# Side-chain swaps in a minibinder against a HigA antidote protein

The target was a HigA family addiction module antidote protein from Parasphingorhabdus.

Target sequence: MTLASRLFTKAVGHINNGLHNVHPGDVLHYDFGIGEEIEPAEIAHDTGIEVTKINALLHREIAVDADIDLRLGRYFRLPDGYFLRMQVDYDLERMHNLEDEDLIKITPRAI

Starting binder: SDKYFKALLEMAREYNKTKPNIIVRAEQFEEDGFTILRFAVIKDGVLYEYHQVAKKLLEENGISIDEVREAIDKFIKEF

In silico complex, binder last:
């Protein structure tokens, strides 16, 4: 074990509290460098997704659907549903953070 | 300087283009007067594991960029 590796502090396991789910567009931009190292037009060409949709994803303006998920998953070698599940979690967290009173007041149907 | 963060970011992006089962993220942020460098693993859209260090500690110990790359590479090989 090197000195450098010993200087890092590690945290392991499921981390739900205090962590926020990310939008698929943030992953494309931040983690894959789309719009910096790789042009949106290149991704659009290679996946068949319209460049306007790629740009909209990068700006969180549209949601990933199944067609987008499958195309991006093939391109980046990720499992089916990877971006879809990320989108779902992002949307649910966003709705919870709005604290819509009409939503919160809904009572489960009695059996 | 930002040389450590740039190295982390370059490595994270390289891994994200070639290693298919995880997403890796390099972060830099301020906490309690320290600049923290974090290397995080995201699995299935949820932050799973991270490694972090104060940039000051790397500087004080004379840690080279290559040493940082080696440490990160070792962390990722477990995945």

Every structure and binding outcome described here was computed, not measured.

## The binder's helices and strand 4

The first design, with glycine in place of binder Asn16, valine for Leu47 and isoleucine for Leu58, was predicted to bind less avidly than its parent, the starting sequence. Neither had a reliable pose, so contacts could not explain the drop.

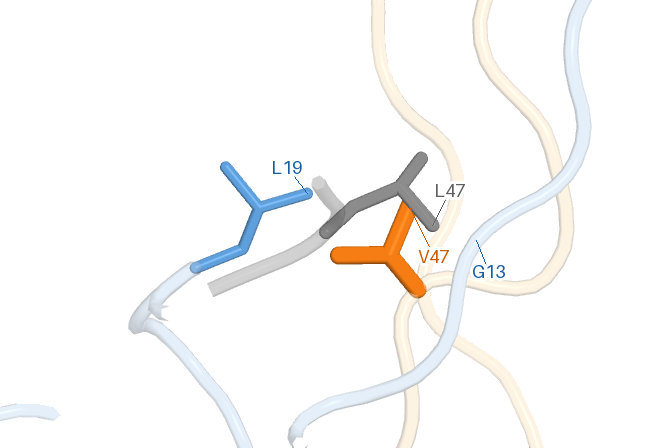
Valine in place of binder Leu47 near target Gly13 and Leu19, with the old side chain gray, the new one orange and target residues blue. Dashes in these pictures mark polar contacts in a single prediction; the text counts only contacts that most of the models share.

For glutamine in place of binder Asn16 (helix 1) and histidine for Leu58 (helix 2), the predicted outcome was a loss of affinity. The binder again found no definite placement, leaving the cause unknown.

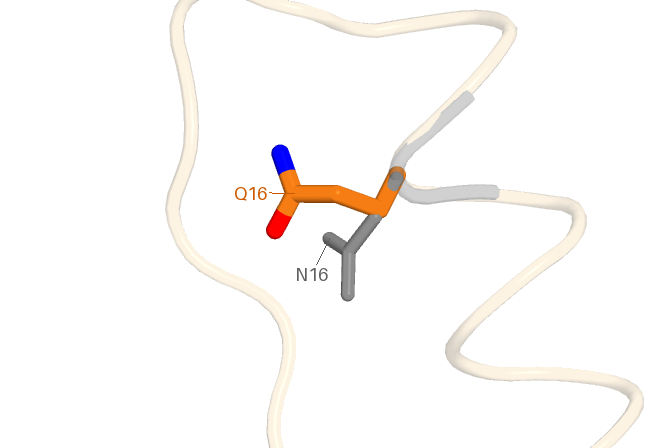
Glutamine in place of binder Asn16, with the old binder laid onto the new pose and no target residue close enough to draw.

Next came glutamine in place of binder Arg13, valine for Leu47 and tyrosine for Ile63, and modelled binding worsened. The first swap removed a positive charge from helix 1, but without a trustworthy pose none of the three could be blamed.

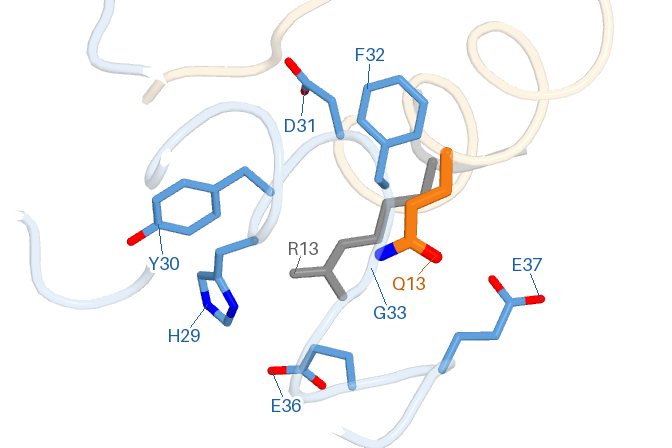
Glutamine in place of binder Arg13, beside target residues His29 through Gly33, Glu36 and Glu37.

With methionine in place of binder Ser1, serine for Val53 and valine for Ala71, predicted affinity rose sharply, and this design became the parent sequence. A defined pose appeared. Binder Val71, on helix 3, packed against target Ala4, Ser5 and Phe8, while binder Ser53, on strand 4, hydrogen-bonded to the backbone of target Leu7 and also met Phe8. Binder Met1 made no lasting contact. A larger nonpolar side chain and a new hydroxyl plausibly suited this hydrophobic stretch and its available backbone, though no swap was tested alone.

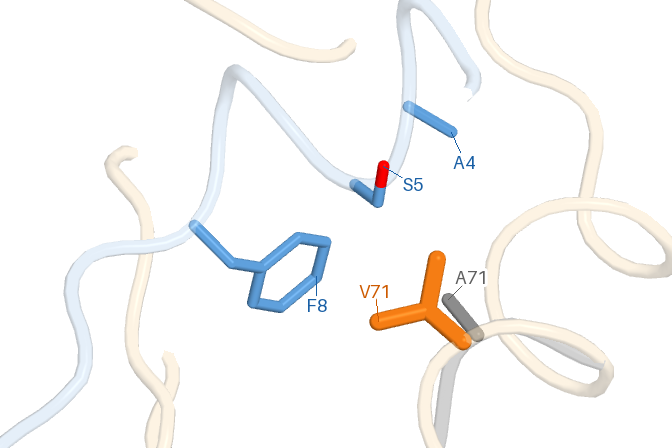
Valine in place of binder Ala71, with target Ala4, Ser5 and Phe8.

## The strand edge and the helix 1 face

The design with tyrosine in place of binder Asp44 and histidine for Tyr48 was expected to bind far less avidly than the parent sequence. Binder Tyr48, on strand 4, had paired backbone to backbone with target Gly13 and rested against Ile15, Gly18 and Leu19. The backbone of binder Asp44, in a loop, had hydrogen-bonded to target Arg85. No dependable pose survived. Smaller, more polar histidine may have covered the nonpolar patch poorly, or the bulky tyrosine may have disturbed the loop.

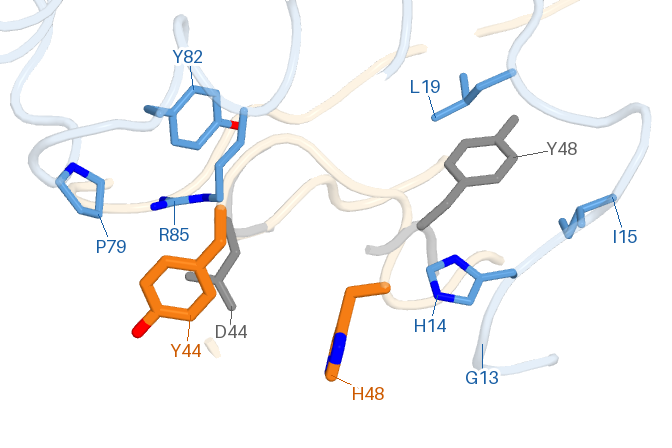
Histidine for binder Tyr48 and tyrosine for Asp44, with target residues including Gly13, Ile15, Leu19 and Arg85.

For arginine in place of binder Leu9, isoleucine for Val24 and arginine for Gln28, the prediction was a large loss of affinity. Binder Leu9 and Val24 had only grazed target Tyr30 and Asp31, respectively, and binder Gln28 had no regular partner. Such sparse contacts did not explain why the pose became uncertain, although a charge replacing a helix 1 leucine could have unsettled the binder's own packing.

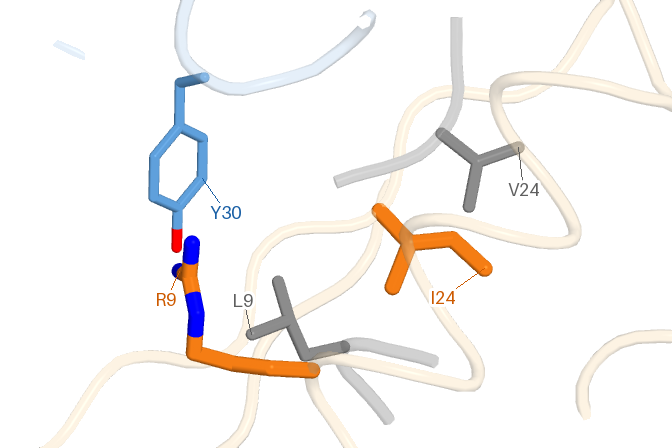
Arginine for binder Leu9 and isoleucine for Val24, laid onto the earlier design's pose, with target Tyr30.

The following swaps were arginine in place of binder Lys17 and proline for Glu27: modelled binding improved, and both were carried forward. Binder Lys17 had made a backbone hydrogen bond to target Arg77, whereas the new arginine formed a salt bridge with target Glu37. Its broad guanidinium group probably suited that acidic partner. Binder Pro27 gave up the glutamate's faint loop contacts with target Leu19 and Tyr30.

The pose also shifted. Binder Arg13 gained a hydrogen bond to the target His29 backbone and contact with Gly33, and binder Ala26 settled against target Tyr30. Binder Asn21 lost its backbone pairing with target Arg77, and binder Ile23 left target Val27 and Asp31. Either swap could have driven this movement.

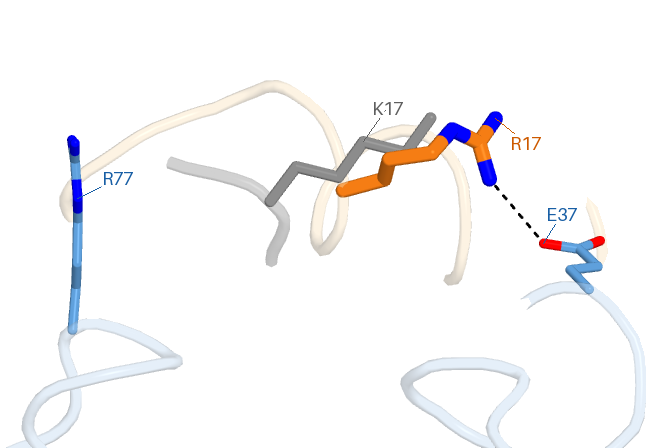
Arginine in place of binder Lys17, with target Glu37 and Arg77.

With tyrosine in place of binder Pro20 and tryptophan for Arg38, predicted affinity fell steeply. Binder Pro20, in a loop, had brushed target Arg77, and binder Arg38, on strand 3, had brushed target Leu19. The binder adopted a different pose in which neither aromatic ring found a steady partner. The added bulk, or the loss of proline's rigidity, may have disfavored the earlier arrangement.

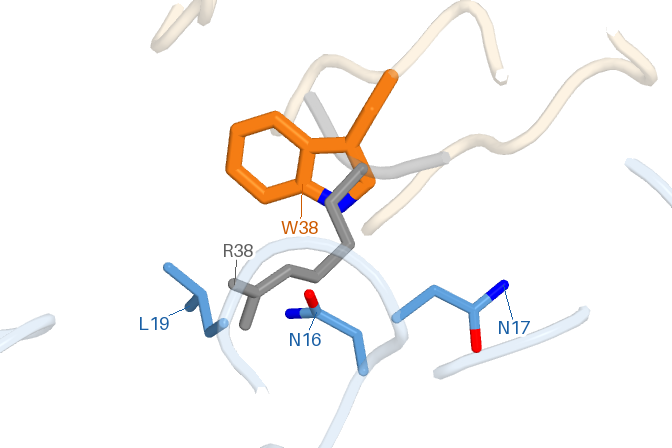
Tryptophan in place of binder Arg38, with target Asn16, Asn17 and Leu19.

## Binder position 51 and strand 2

The design with glycine in place of binder His51 and isoleucine for Val71 was computed to bind less avidly than the parent sequence. Glycine kept strand 4's backbone hydrogen bond with target Thr9 but lost the histidine's packing against target Thr9, Ala11 and Ile15. Binder Ile71 touched target Ala4 and Phe8 just as valine had, which made the missing ring the likelier cause. Binder Gln28 also lost a hydrogen bond to the target His20 backbone.

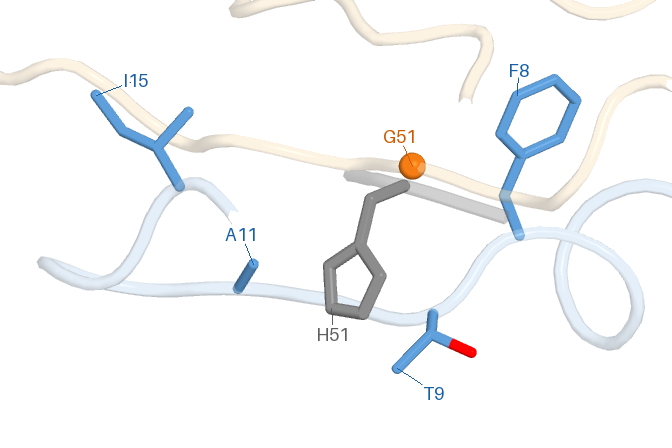
Glycine in place of binder His51, with target Phe8, Thr9, Ala11 and Ile15.

For lysine in place of binder Glu31 and proline for His51, the predicted result was lower affinity. Proline has no backbone NH and fits poorly within a strand, and here both the pairing with target Thr9 and the histidine's packing disappeared. Binder Lys31 lost a marginal contact with target His20. As the pose shifted, binder Pro20 met target Arg77, but binder Ala26 left target Asp31, and binder Gln28 left target Leu19 and His20.

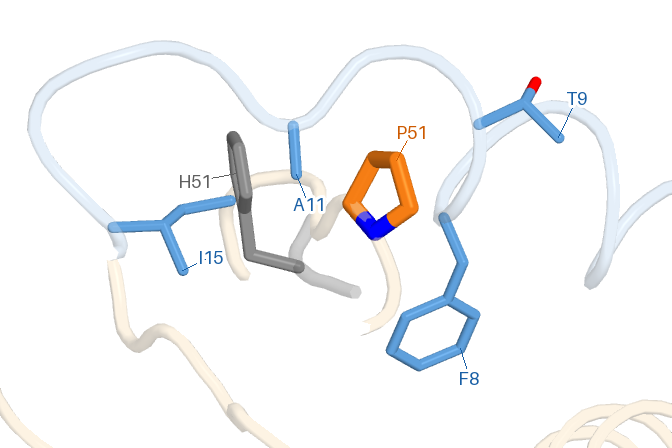
Proline in place of binder His51, with the old binder laid onto the new pose beside target Phe8, Thr9, Ala11 and Ile15.

Glutamine then went in place of binder Arg17, with alanine for Arg25 and arginine for Glu78, and modelled binding worsened greatly. Binder Arg17 had formed a salt bridge with target Glu37, and binder Arg25, in a loop, had both packed against and ion-paired with target Asp31. Binder Glu78 had no consistent contact. Removing two charge pairs at once probably explained why no reliable pose remained, though their separate shares were unknown.

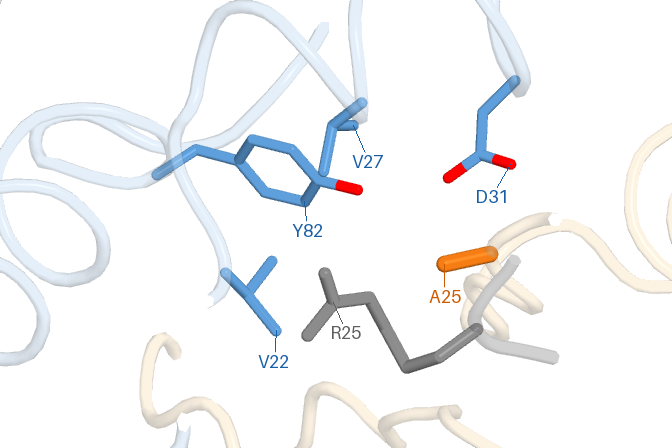
Alanine in place of binder Arg25, with target Val22, Val27, Asp31 and Tyr82.

With arginine in place of binder Gln28 and lysine for Tyr50, predicted affinity dropped far below that of the parent sequence, and the pose became uncertain. Binder Tyr50, on strand 4, had lain across target Phe8, Thr9 and Lys10, so lysine replaced a flat packing surface with a positive charge near another lysine. Binder Gln28 had engaged target Leu19 and the His20 backbone. Both designs carrying Arg28 fared badly, but each included other swaps.

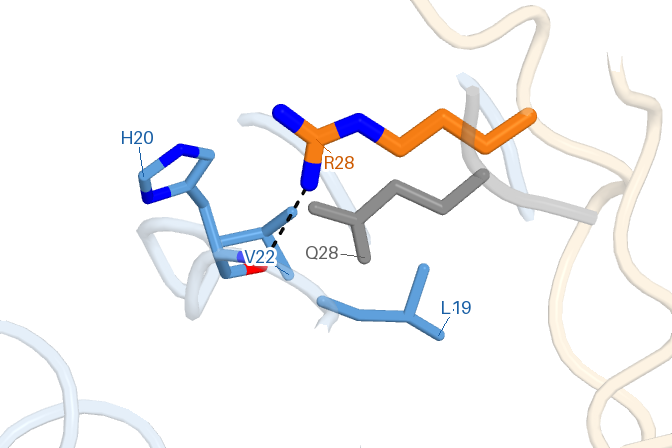
Arginine in place of binder Gln28, with target Leu19, His20 and Val22.

The design with valine in place of binder Gln28 and methionine for Leu57 was expected to bind less avidly than the parent sequence. Valine still touched target Leu19 but, lacking an amide, lost the hydrogen bond to the target His20 backbone. On helix 2, binder Leu57 had covered target Leu7 and Phe8, whereas methionine met only Phe8. Branched leucine may have fitted that pair better.

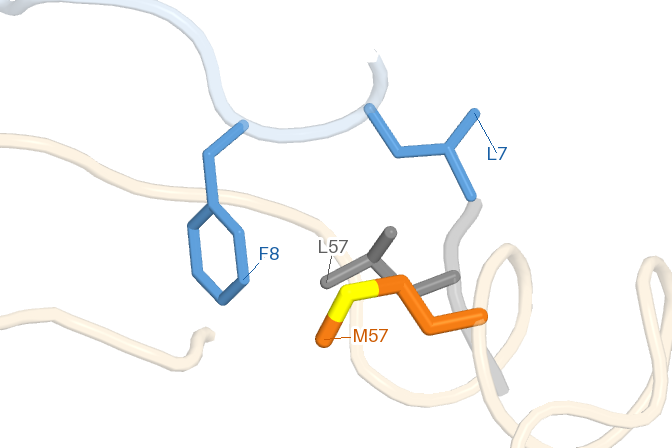
Methionine in place of binder Leu57, with target Leu7 and Phe8.

For glutamate in place of binder Gln28, methionine for His51 and threonine for Val71, the computed outcome was a loss of affinity. Glutamate, which is charged and lacks glutamine's side-chain hydrogen-bond donor, held neither target Leu19 nor His20. Binder Met51 kept the backbone pairing and contact with target Ala11 but no longer packed against Thr9 or Ile15. Binder Thr71 still met target Ala4 and Phe8, although it brought a hydroxyl to a nonpolar surface.

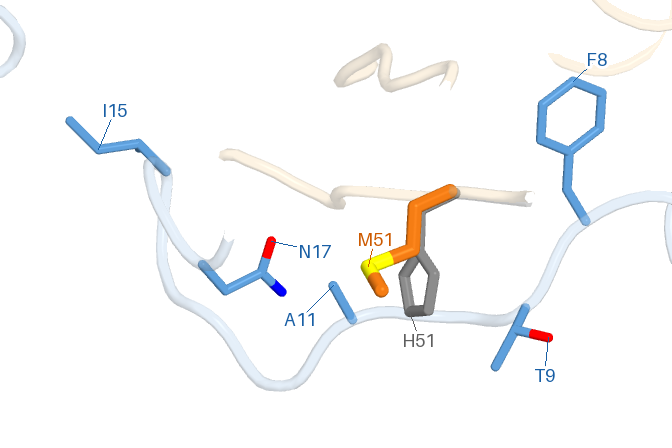
Methionine in place of binder His51, with target residues including Thr9, Ala11 and Ile15.

## The sheet face and its rim

Another design had arginine in place of binder Val24, serine for Glu31 and asparagine for Arg38, and predicted binding worsened markedly. These three strand positions had only skimmed target Asp31, His20 and Leu19, respectively, yet no dependable pose remained. The contacts did not account for this, and a disturbed binder sheet was just one possibility.

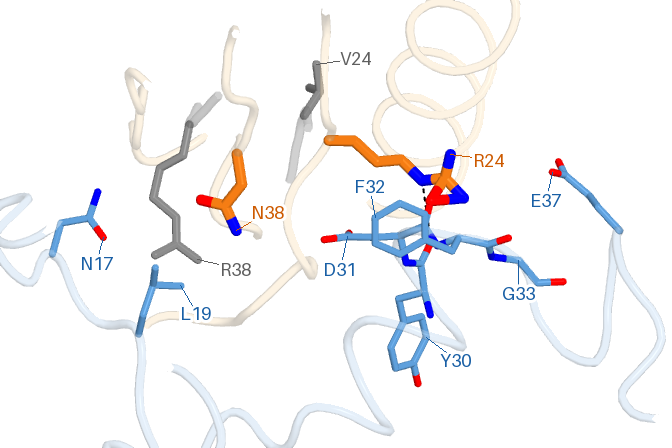
Arginine for binder Val24 and asparagine for Arg38, with target residues including Leu19, Tyr30 and Asp31.

With valine in place of binder Glu30, phenylalanine for Leu47 and tryptophan for Phe75, modelled affinity fell heavily. Binder Phe47 kept the leucine's contacts with target Pro79 and Tyr82, binder Trp75 packed against target Ser5 and Phe8 where phenylalanine had only grazed Ser5, and binder Arg17 reached target Ile38. However, binder Val30 lost target Leu19, binder Ile23 lost target Leu78, and binder Gln28 lost its bond to target His20. The larger rings may have displaced neighboring contacts, but the size of the drop was not clearly explained.

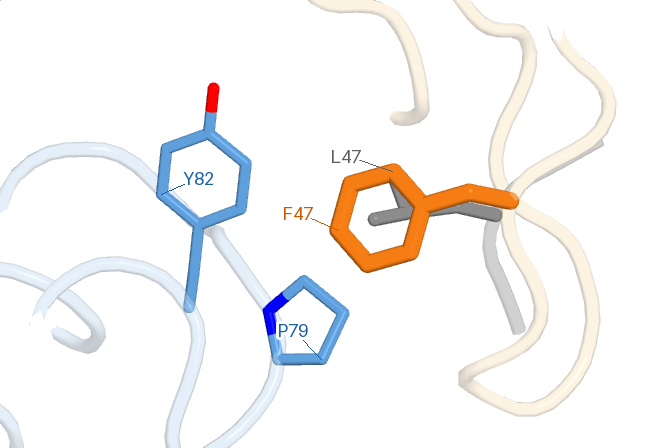
Phenylalanine in place of binder Leu47, with target Pro79 and Tyr82.

The design with isoleucine in place of binder Val24 and alanine for Glu49 was predicted to bind more avidly than the parent sequence, and both swaps were kept. Binder Ala49 preserved strand 4's backbone bond with target Ala11 and packed against His14 and Ile15, where glutamate had packed only against Ala11. A small, uncharged side chain may have let this target loop come closer. Binder Ile24, like valine, scarcely touched target Asp31, though an indirect contribution remained possible.

Elsewhere, binder Arg13 gained packing against target Phe32 and Glu37, and binder Arg17 against target Ile38. Binder Glu30 left target Leu19, and binder Gln28 lost its bond to target His20, so that bond was apparently dispensable.

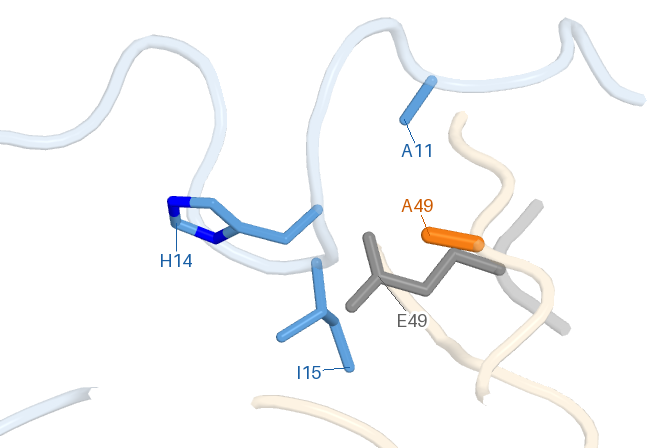
Alanine in place of binder Glu49, with target Ala11, His14 and Ile15.

## The whole interface

That last design was the best overall, with a confidently modelled interface and far stronger predicted binding than the start. It carried Met1, Arg17, Ile24, Pro27, Ala49, Ser53 and Val71.

Final binder: MDKYFKALLEMAREYNRTKPNIIIRAPQFEEDGFTILRFAVIKDGVLYAYHQSAKKLLEENGISIDEVREVIDKFIKEF

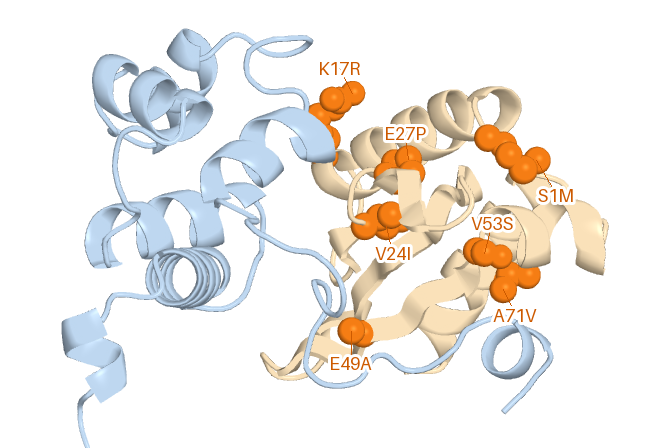
The final complex, with the target pale blue, the binder pale orange and side chains that differ from the start as orange spheres.

The predictions favored three features, although grouped swaps left every individual preference tentative. The first was nonpolar packing around target Ala4, Leu7 and Phe8, supplied by binder Leu37, Phe39, Tyr50, Leu57, Val71 and Phe75. Binder Ile23, Ile42 and Leu47 similarly covered a second patch at target Leu78, Pro79 and Tyr82.

The second was an intact strand 4, paired backbone to backbone with target Thr9 and Ala11. The preferred binder side chains were tyrosine at 48 and 50, a small alanine at 49 and histidine at 51, with glutamine at 28 against nearby target Leu19.

The third was positive charge facing the target's acidic stretch. Binder Arg13 formed salt bridges with target Glu36 and Glu37, binder Arg17 with target Glu37, and binder Arg25 with target Asp31.

The predictions disfavored designs that removed those arginines, replaced the strand 4 rings, put a charge at binder position 28 or added bulky aromatics at the rim.